# Reading a nanobody interface on a PAS fold-4 domain

The starting design was a 117-residue nanobody seated against a helix of its target, a PAS fold-4 domain-containing protein from Bradyrhizobium. All structures and outcomes here came from a structure prediction model, and no binding was measured in an assay.

Target: MTSRFQREFETAVTPLLLVDPRPGLHIVESNHAYAAATMIDPSKVAGEKMFDVFPDNPDDPLADGVANLFASLRTVAQTGQPHAMAIQRYDVRSPNGGFVERYWQPLNSPVLNEAGDLAFILHRVVDVTALHVHRVSES

Starting nanobody: DVQLVESGGGVVQPGGSLRLSCVASGYTFSDYPMGWYRQAPGKEREKVAHILDEDDLDYADSAKGRFTISRDESKNTVYLQMNSLRPEDTAAYYCRALPYPSLTEYWGQGTLVTVSS

Backbone model:
């Protein structure tokens, strides 16, 4: 990963997560915006399996965020092509231990190393919870 | 195009076992998530288990230790082995898939499981 890429990743206002595309889908790095949006400590998640860090909310009987995101990341890893997901409900655990309802607009993109091989998946999200809740209440 | 057909439901006594099958057709990859949901009368549909790949299985708390999800990719079939069944497991059981390339969810029509003494 180049120095320019690293600075842009770290300073972006957009929530960004780097994921290892190999089986296991381990977290490589979270930028500050992603850590803030998902209420994680970015220093404690590097190297962990993504879905150990971000399990489905056990109190939501319809939770499918893990399965949907896994399928998207797997597609990017297999094809080397970006995948823009539909809006996803994916609740996040707060520091107090409970889950908070969230809706996201994800884009998963391949990142190539200097040799041109797939090195990472860049998982970009936008929190659209306020927009989603507003749209439902107006109908 | 994509069809999911569940089978293996039936009536069983408490403590008994059933094996559900979901045969998928009309898609090109079998490595994508598939899983089981259930809906008891008067209740919301709830997740039972997903298989993401062979090493990553995801179970609801109510299923852990009693149910096992598995997949036979050569048959495009996902199984749910249900052991130690209880009356509260009575429900319609539905198969869910996210087939390539759309990654849009597809559902089967369900298979009924009744656990009664």
């Amino acid at each position: 990963m180049t120095s320019r890429f690293q600075r842009e990743f770290e300073t972006a206002v957009t929530p960004l997560l780097l994921v290892d595309p190999r089986p296991g889908l381990h977290i490589v790095e979270s930028n500050h915006a992603y850590a803030a949006a998902t209420m994680i400590d970015p220093s404690k998640v590097a190297g962990e399996k993504m879905f150990d860090v971000f399990p489905d909310n056990p109190d939501d009987p319809l939770a499918d965020g893990v399965a949907n995101l896994f399928a998207s990341l797997r597609t990017v890893a297999q094809t080397g092509q970006p995948h823009a997901m539909a809006i996803q409900r994916y609740d996040v655990r707060s520091p107090n231990g409970g889950f908070v309802e969230r809706y996201w607009q994800p884009l998963n993109s391949p990142v190539l190393n200097e040799a041109g091989d797939l090195a990472f998946i860049l998982h970009r999200v936008v929190d659209v919870t306020a927009l989603h809740v507003h749209r439902v209440s107006e109908s | 195009d994509v069809q999911l057909v569940e089978s293996g439901g039936g009536v069983v006594q408490p403590g008994g076992s059933l094996r559900l099958s979901c045969v998928a057709s009309g898609y090109t990859f079998s490595d994508y998530p598939m899983g089981w949901y259930r809906q008891a009368p008067g209740k919301e549909r709830e997740k039972v288990a997903h298989i993401l790949d062979e090493d990553d299985l995801d179970y609801a708390d109510s299923a852990k230790g009693r149910f096992t999800i598995s997949r036979d990719e050569s048959k495009n079939t996902v199984y749910l082995q249900m052991n130690s069944l209880r009356p509260e497991d009575t429900a319609a059981y539905y198969c869910r898939a996210l087939p390539y390339p759309s990654l849009t969810e597809y559902w089967g029509q369900g298979t009924l499981v009744t656990v009664s003494s």

Numbering runs sequentially along each chain rather than following an antibody scheme. The nanobody's P33, H50, L52 and L98 covered a nonpolar patch on the target helix, formed by V66, A67, F70 and A71. Salt bridges flanked it, joining binder R96 to target D64 and binder D31 to target R74. In the framework, binder E46 and K47 met the target loop around P61. Every substitution below was made in the nanobody.

## The loops over the target helix

Trial 1 combined Y32L and P33I, and scored below the starting design. The model could not place this variant reliably. Y32 had hydrogen-bonded to target T75 and Q78, which leucine's side chain cannot do, while isoleucine added bulk where P33 met target A67, F70 and A71. Either could have contributed.

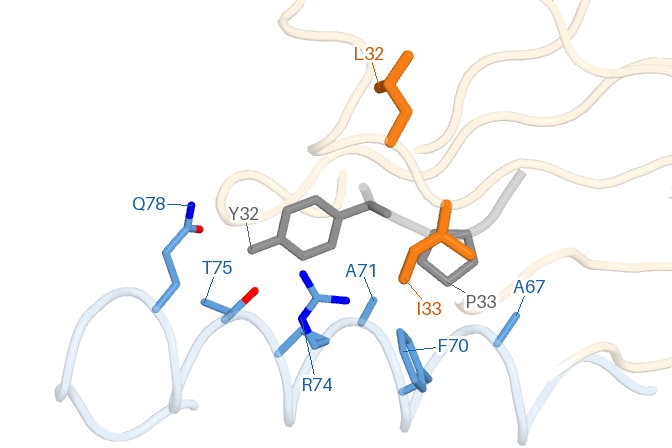
Y32L and P33I near target A67, F70, A71, R74, T75 and Q78, with old side chains gray, new ones orange and target residues blue. Throughout, dashed lines are the polar contacts of just the one model drawn; some don't hold up in repeat predictions, and the text doesn't count them.

In trial 2, P33Y with R96Y was expected to reduce affinity, again leaving the binding position uncertain. R96 had supplied the salt bridge to target D64 and a hydrogen bond to target N68. Tyrosine cannot replace that charge, and a ring at 33 may have crowded the helix.

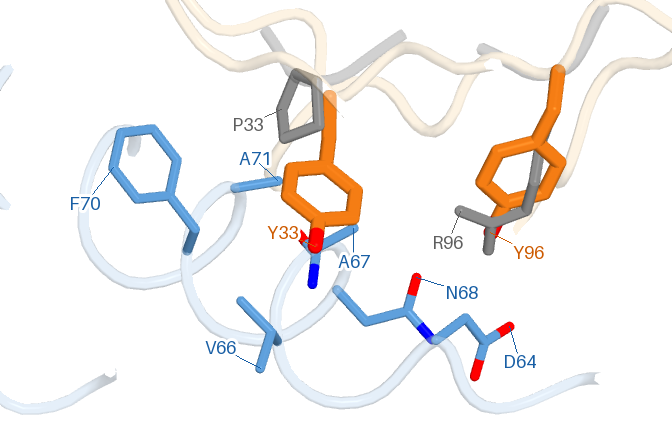
P33Y and R96Y, overlaid on the earlier pose, near target D64, A67, N68, F70 and A71.

Trial 3, L52V plus L98V, was expected to hurt. No dependable complex emerged. The leucines had reached target V66 and F70 from position 52, and target A67 and A71 from 98. Valine keeps the hydrophobic character but may have been too short.

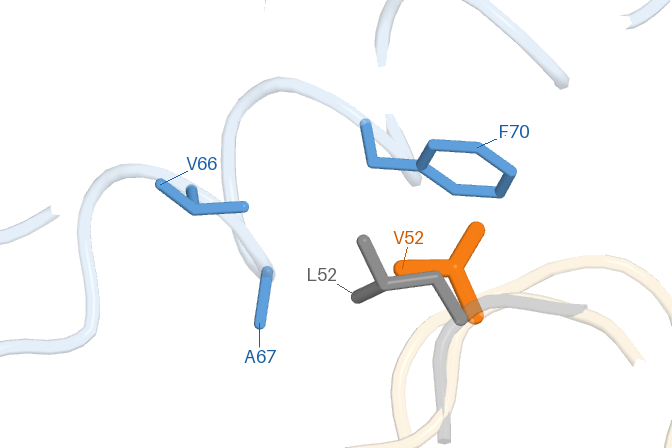
L52V, overlaid on the earlier pose, beside target V66, A67 and F70.

## CDR2 and the edges of the nonpolar patch

With P33V and D56M in trial 4, predicted affinity increased, and this variant became the running best. V33 kept proline's contacts with target A67 and F70. Binder D56 had formed a salt bridge with target K49, whereas methionine lay against target G24, F51 and F70, plausibly extending the buried nonpolar surface. Binder Y100 also settled against target A71, R74 and Q78 as binder Y32 lost contacts. Neither substitution was tested alone.

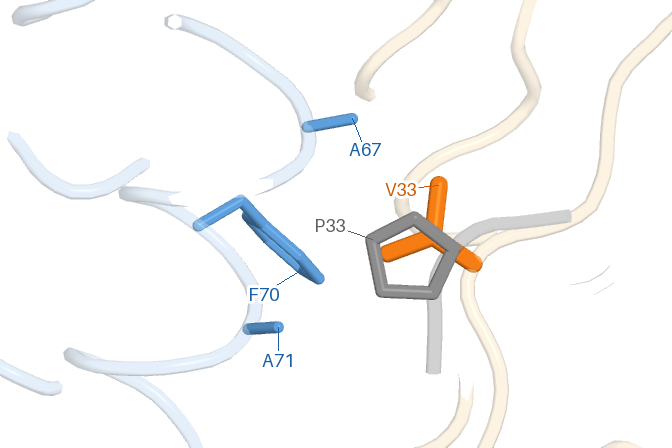
P33V beside target A67, F70 and A71.

Trial 5 introduced D55W and M56F, and scored far below the running best. Its placement on the target was doubtful. D55 had only grazed target K49, while M56 had fitted among target G24, F51 and F70. Two adjacent rigid rings may have been hard to accommodate there.

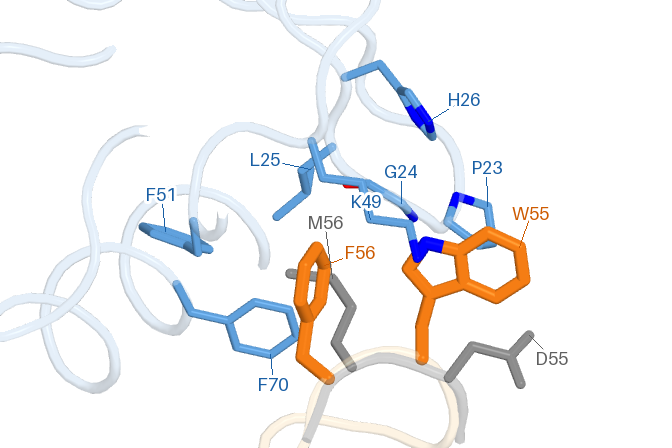
D55W and M56F near target G24, L25, K49, F51 and F70.

Predicted affinity fell sharply in trial 6, with D31L and L98Y. The model found no convincing arrangement. D31 by now only brushed target Q78, but L98 rested on target A67 and N68, so crowding by tyrosine was a plausible, unproven cause.

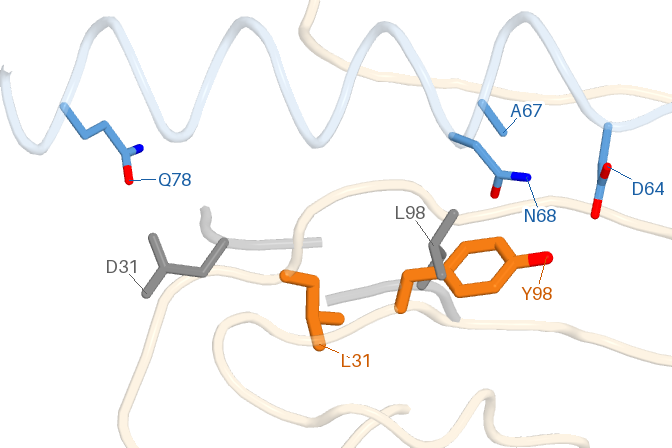
D31L and L98Y, overlaid on the earlier pose, near target D64, A67, N68 and Q78.

Trial 7 paired V33L with M56A and was expected to hurt badly. It too lacked a reliable binding position. Alanine could hardly span methionine's contacts with target G24, F51 and F70, and leucine needed more room than V33 had occupied beside target A67 and F70.

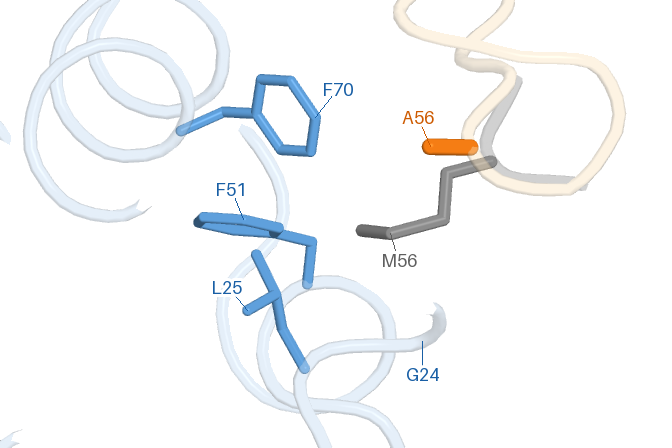
M56A, overlaid on the earlier pose, near target G24, L25, F51 and F70.

L52G and P101D, in trial 8, scored far below the running best, with the complex left uncertain. Glycine removed the side chain that had covered target V66 and F70, and aspartate put a charge where P101 had touched target T75. Their effects could not be separated.

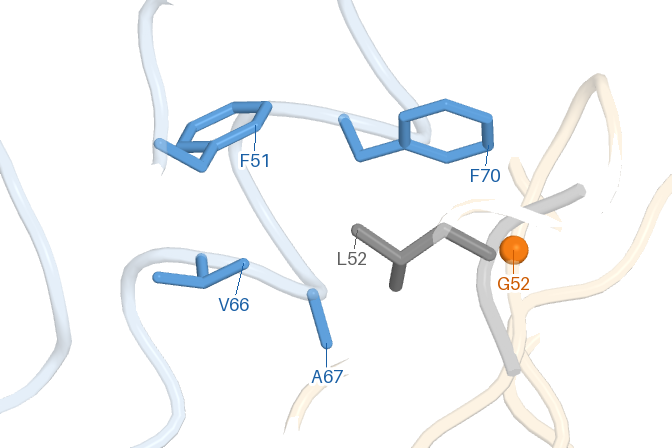
L52G, overlaid on the earlier pose, near target F51, V66, A67 and F70.

## CDR3 and the far end of the helix

Trial 9, V33Y with Y100M, was expected to reduce affinity greatly. The model could not dock it with confidence. Methionine replaced a ring that had lain against target A71, R74 and Q78. Tyrosine again replaced a compact residue facing target A67 and F70, consistent with limited room at 33.

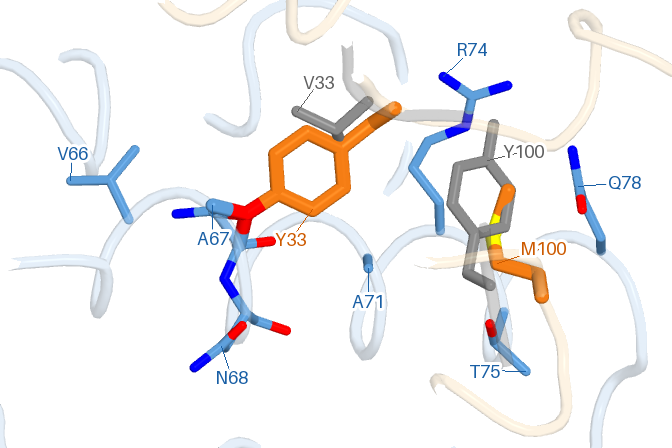
V33Y and Y100M near target V66, A67, A71, R74, T75 and Q78.

Trial 10 brought Y100N and S102T, which were expected to enhance affinity and were carried forward. Asparagine exchanged tyrosine's surface contacts for hydrogen bonds to target T75 and Q78, suggesting that a small polar residue suited this end of the helix. Position 102 made no lasting target contact as either serine or threonine, though an indirect effect remained possible.

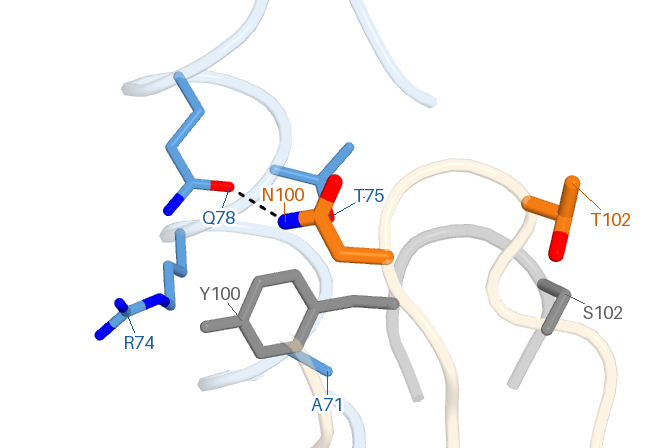
Y100N and S102T near target A71, R74, T75 and Q78.

In trial 11, P99L and P101S scored far above the running best and replaced it. P101 had only skimmed target T75 and T79, whereas S101 made backbone hydrogen bonds to target T75 and H83. Position 99 had no stable target contact before or after. Proline restricts the backbone and lacks an amide hydrogen, so removing two may have let the loop settle differently. Elsewhere, binder S30 gained a backbone hydrogen bond to target Q78, and M56 reached target G24 and L25. Hydrogen bonds from binder R96 to target N68 and binder N100 to target T75 were lost.

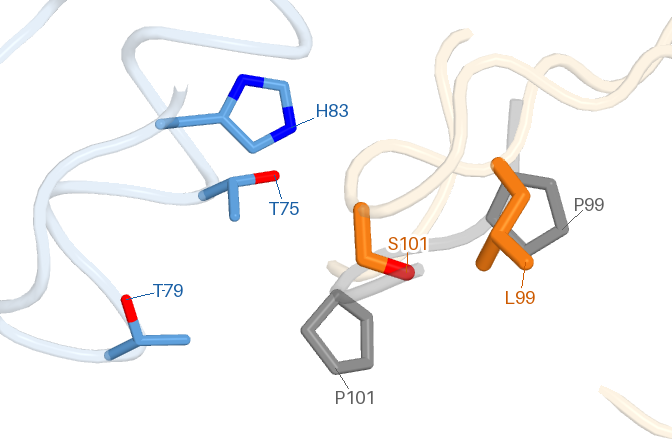
P99L and P101S near target T75, T79 and H83.

## Around the rim of the interface

Predicted affinity decreased with S30N and M56Y in trial 12. N30 preserved the backbone hydrogen bond to target Q78. Y56 kept target G24 and F51, touched K49 and hydrogen-bonded to the F51 backbone, but gave up methionine's contacts with target L25 and F70. The new bond may have been poor compensation for that nonpolar fit.

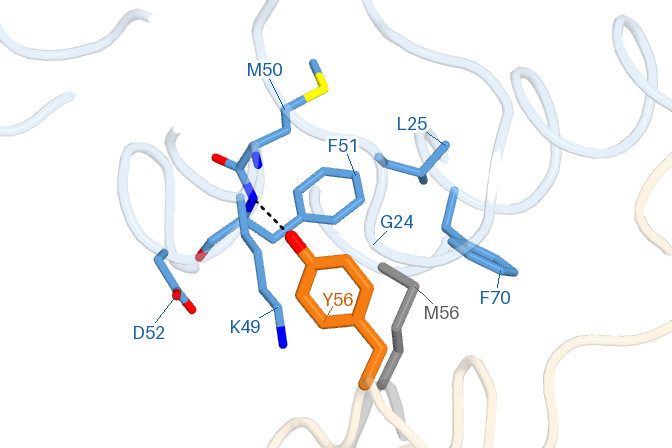
M56Y near target G24, L25, K49, F51 and F70.

Trial 13 made L103F alone, which was expected to hurt considerably. Leucine had touched target N68, and phenylalanine added target A71, S72, H83 and M85. However, binder S101 lost its backbone hydrogen bonds to target T75 and H83, and binder V33 lost contact with target A71. The ring apparently won its extra contacts by displacing more useful ones.

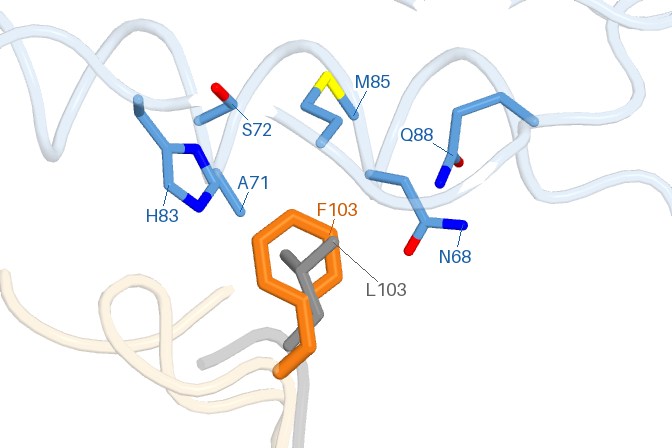
L103F among target N68, A71, S72, H83, M85 and Q88.

D58G, in trial 14, scored far below the running best, and no trustworthy complex was predicted. Binder D58 had sat near the like-charged target D56, so removing it might have relieved repulsion. But it had also touched target V66, and glycine may have loosened the nanobody's backbone. The contacts alone did not explain so large a drop.

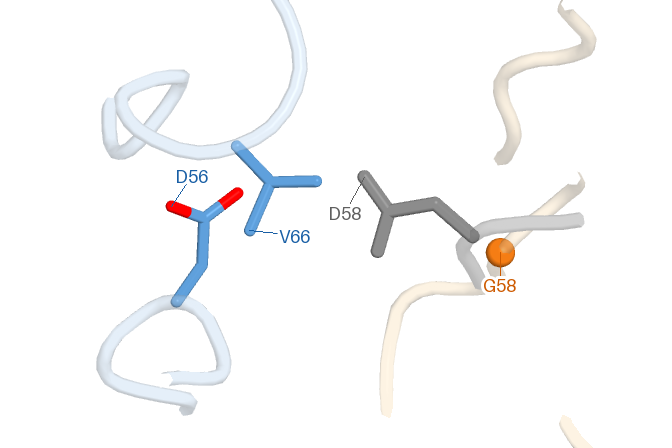
D58G, overlaid on the earlier pose, near target D56 and V66.

Trial 15, T28D with D31E, left predicted affinity essentially unchanged, and neither was kept. Position 28 had no persistent target contact in either form, and E31 lost only D31's faint touch on target Q78. Both seemed peripheral by this stage.

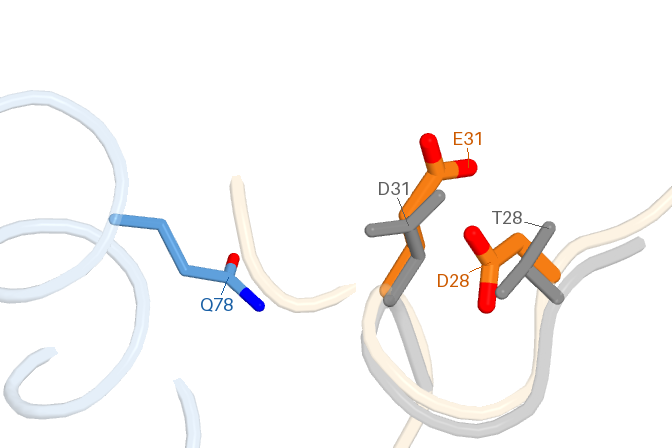
T28D and D31E, shown with target Q78.

In trial 16, E105K was expected to help, and it became the running best. Glutamate had placed a negative charge near target D64, and lysine turned that likely repulsion into a salt bridge alongside the one from binder R96. Binder L98 also gained contact with target A71, while binder D58 lost target V66. As a lone substitution, E105K could take the credit.

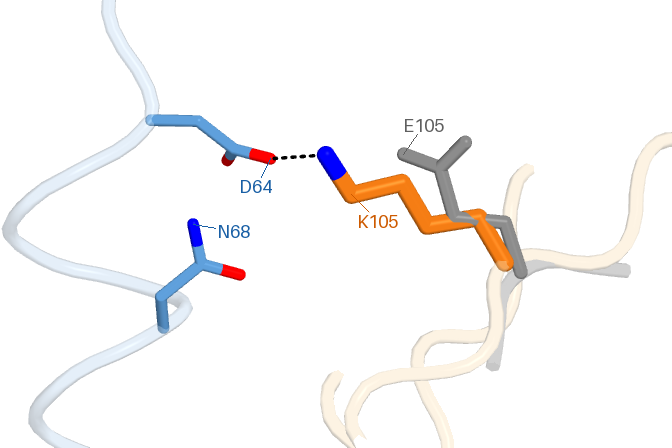
E105K near target D64 and N68.

## What this target wants

The best design overall came from trial 16 and carried P33V, D56M, P99L, Y100N, P101S, S102T and E105K. It scored far above the start, with a confidently modelled interface.

Final nanobody: DVQLVESGGGVVQPGGSLRLSCVASGYTFSDYVMGWYRQAPGKEREKVAHILDEDMLDYADSAKGRFTISRDESKNTVYLQMNSLRPEDTAAYYCRALLNSTLTKYWGQGTLVTVSS

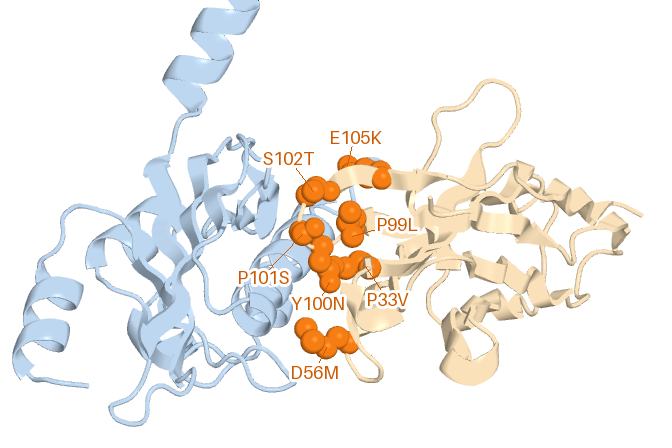
The final complex, with the target pale blue, the binder pale orange and side chains that differ from the start as orange spheres.

The predictions favored a closely fitted nonpolar center: compact valine at binder position 33 and leucines at 52 and 98, covering target A67, F70 and A71. Flexible methionine at 56 extended it to target G24, L25 and F51.

Around that center, they favored matching polar chemistry. Binder R96 and K105 offered positive charge to target D64, while binder K47 paired with target D56 and binder D53 with target R74. Small polar residues at 100 and 101, in a CDR3 relieved of two prolines, made backbone hydrogen bonds to target T75, with S101 also reaching target H83.

The clearest things to avoid, from single substitutions, were phenylalanine at 103, glycine at 58 and keeping glutamate at 105. Paired substitutions argued more tentatively against residues larger than valine at 33, rings or alanine at 56, shortening L52, and replacing R96 or L98. In these predictions, extra contacts were no guarantee of a better design when they disturbed neighboring hydrogen bonds.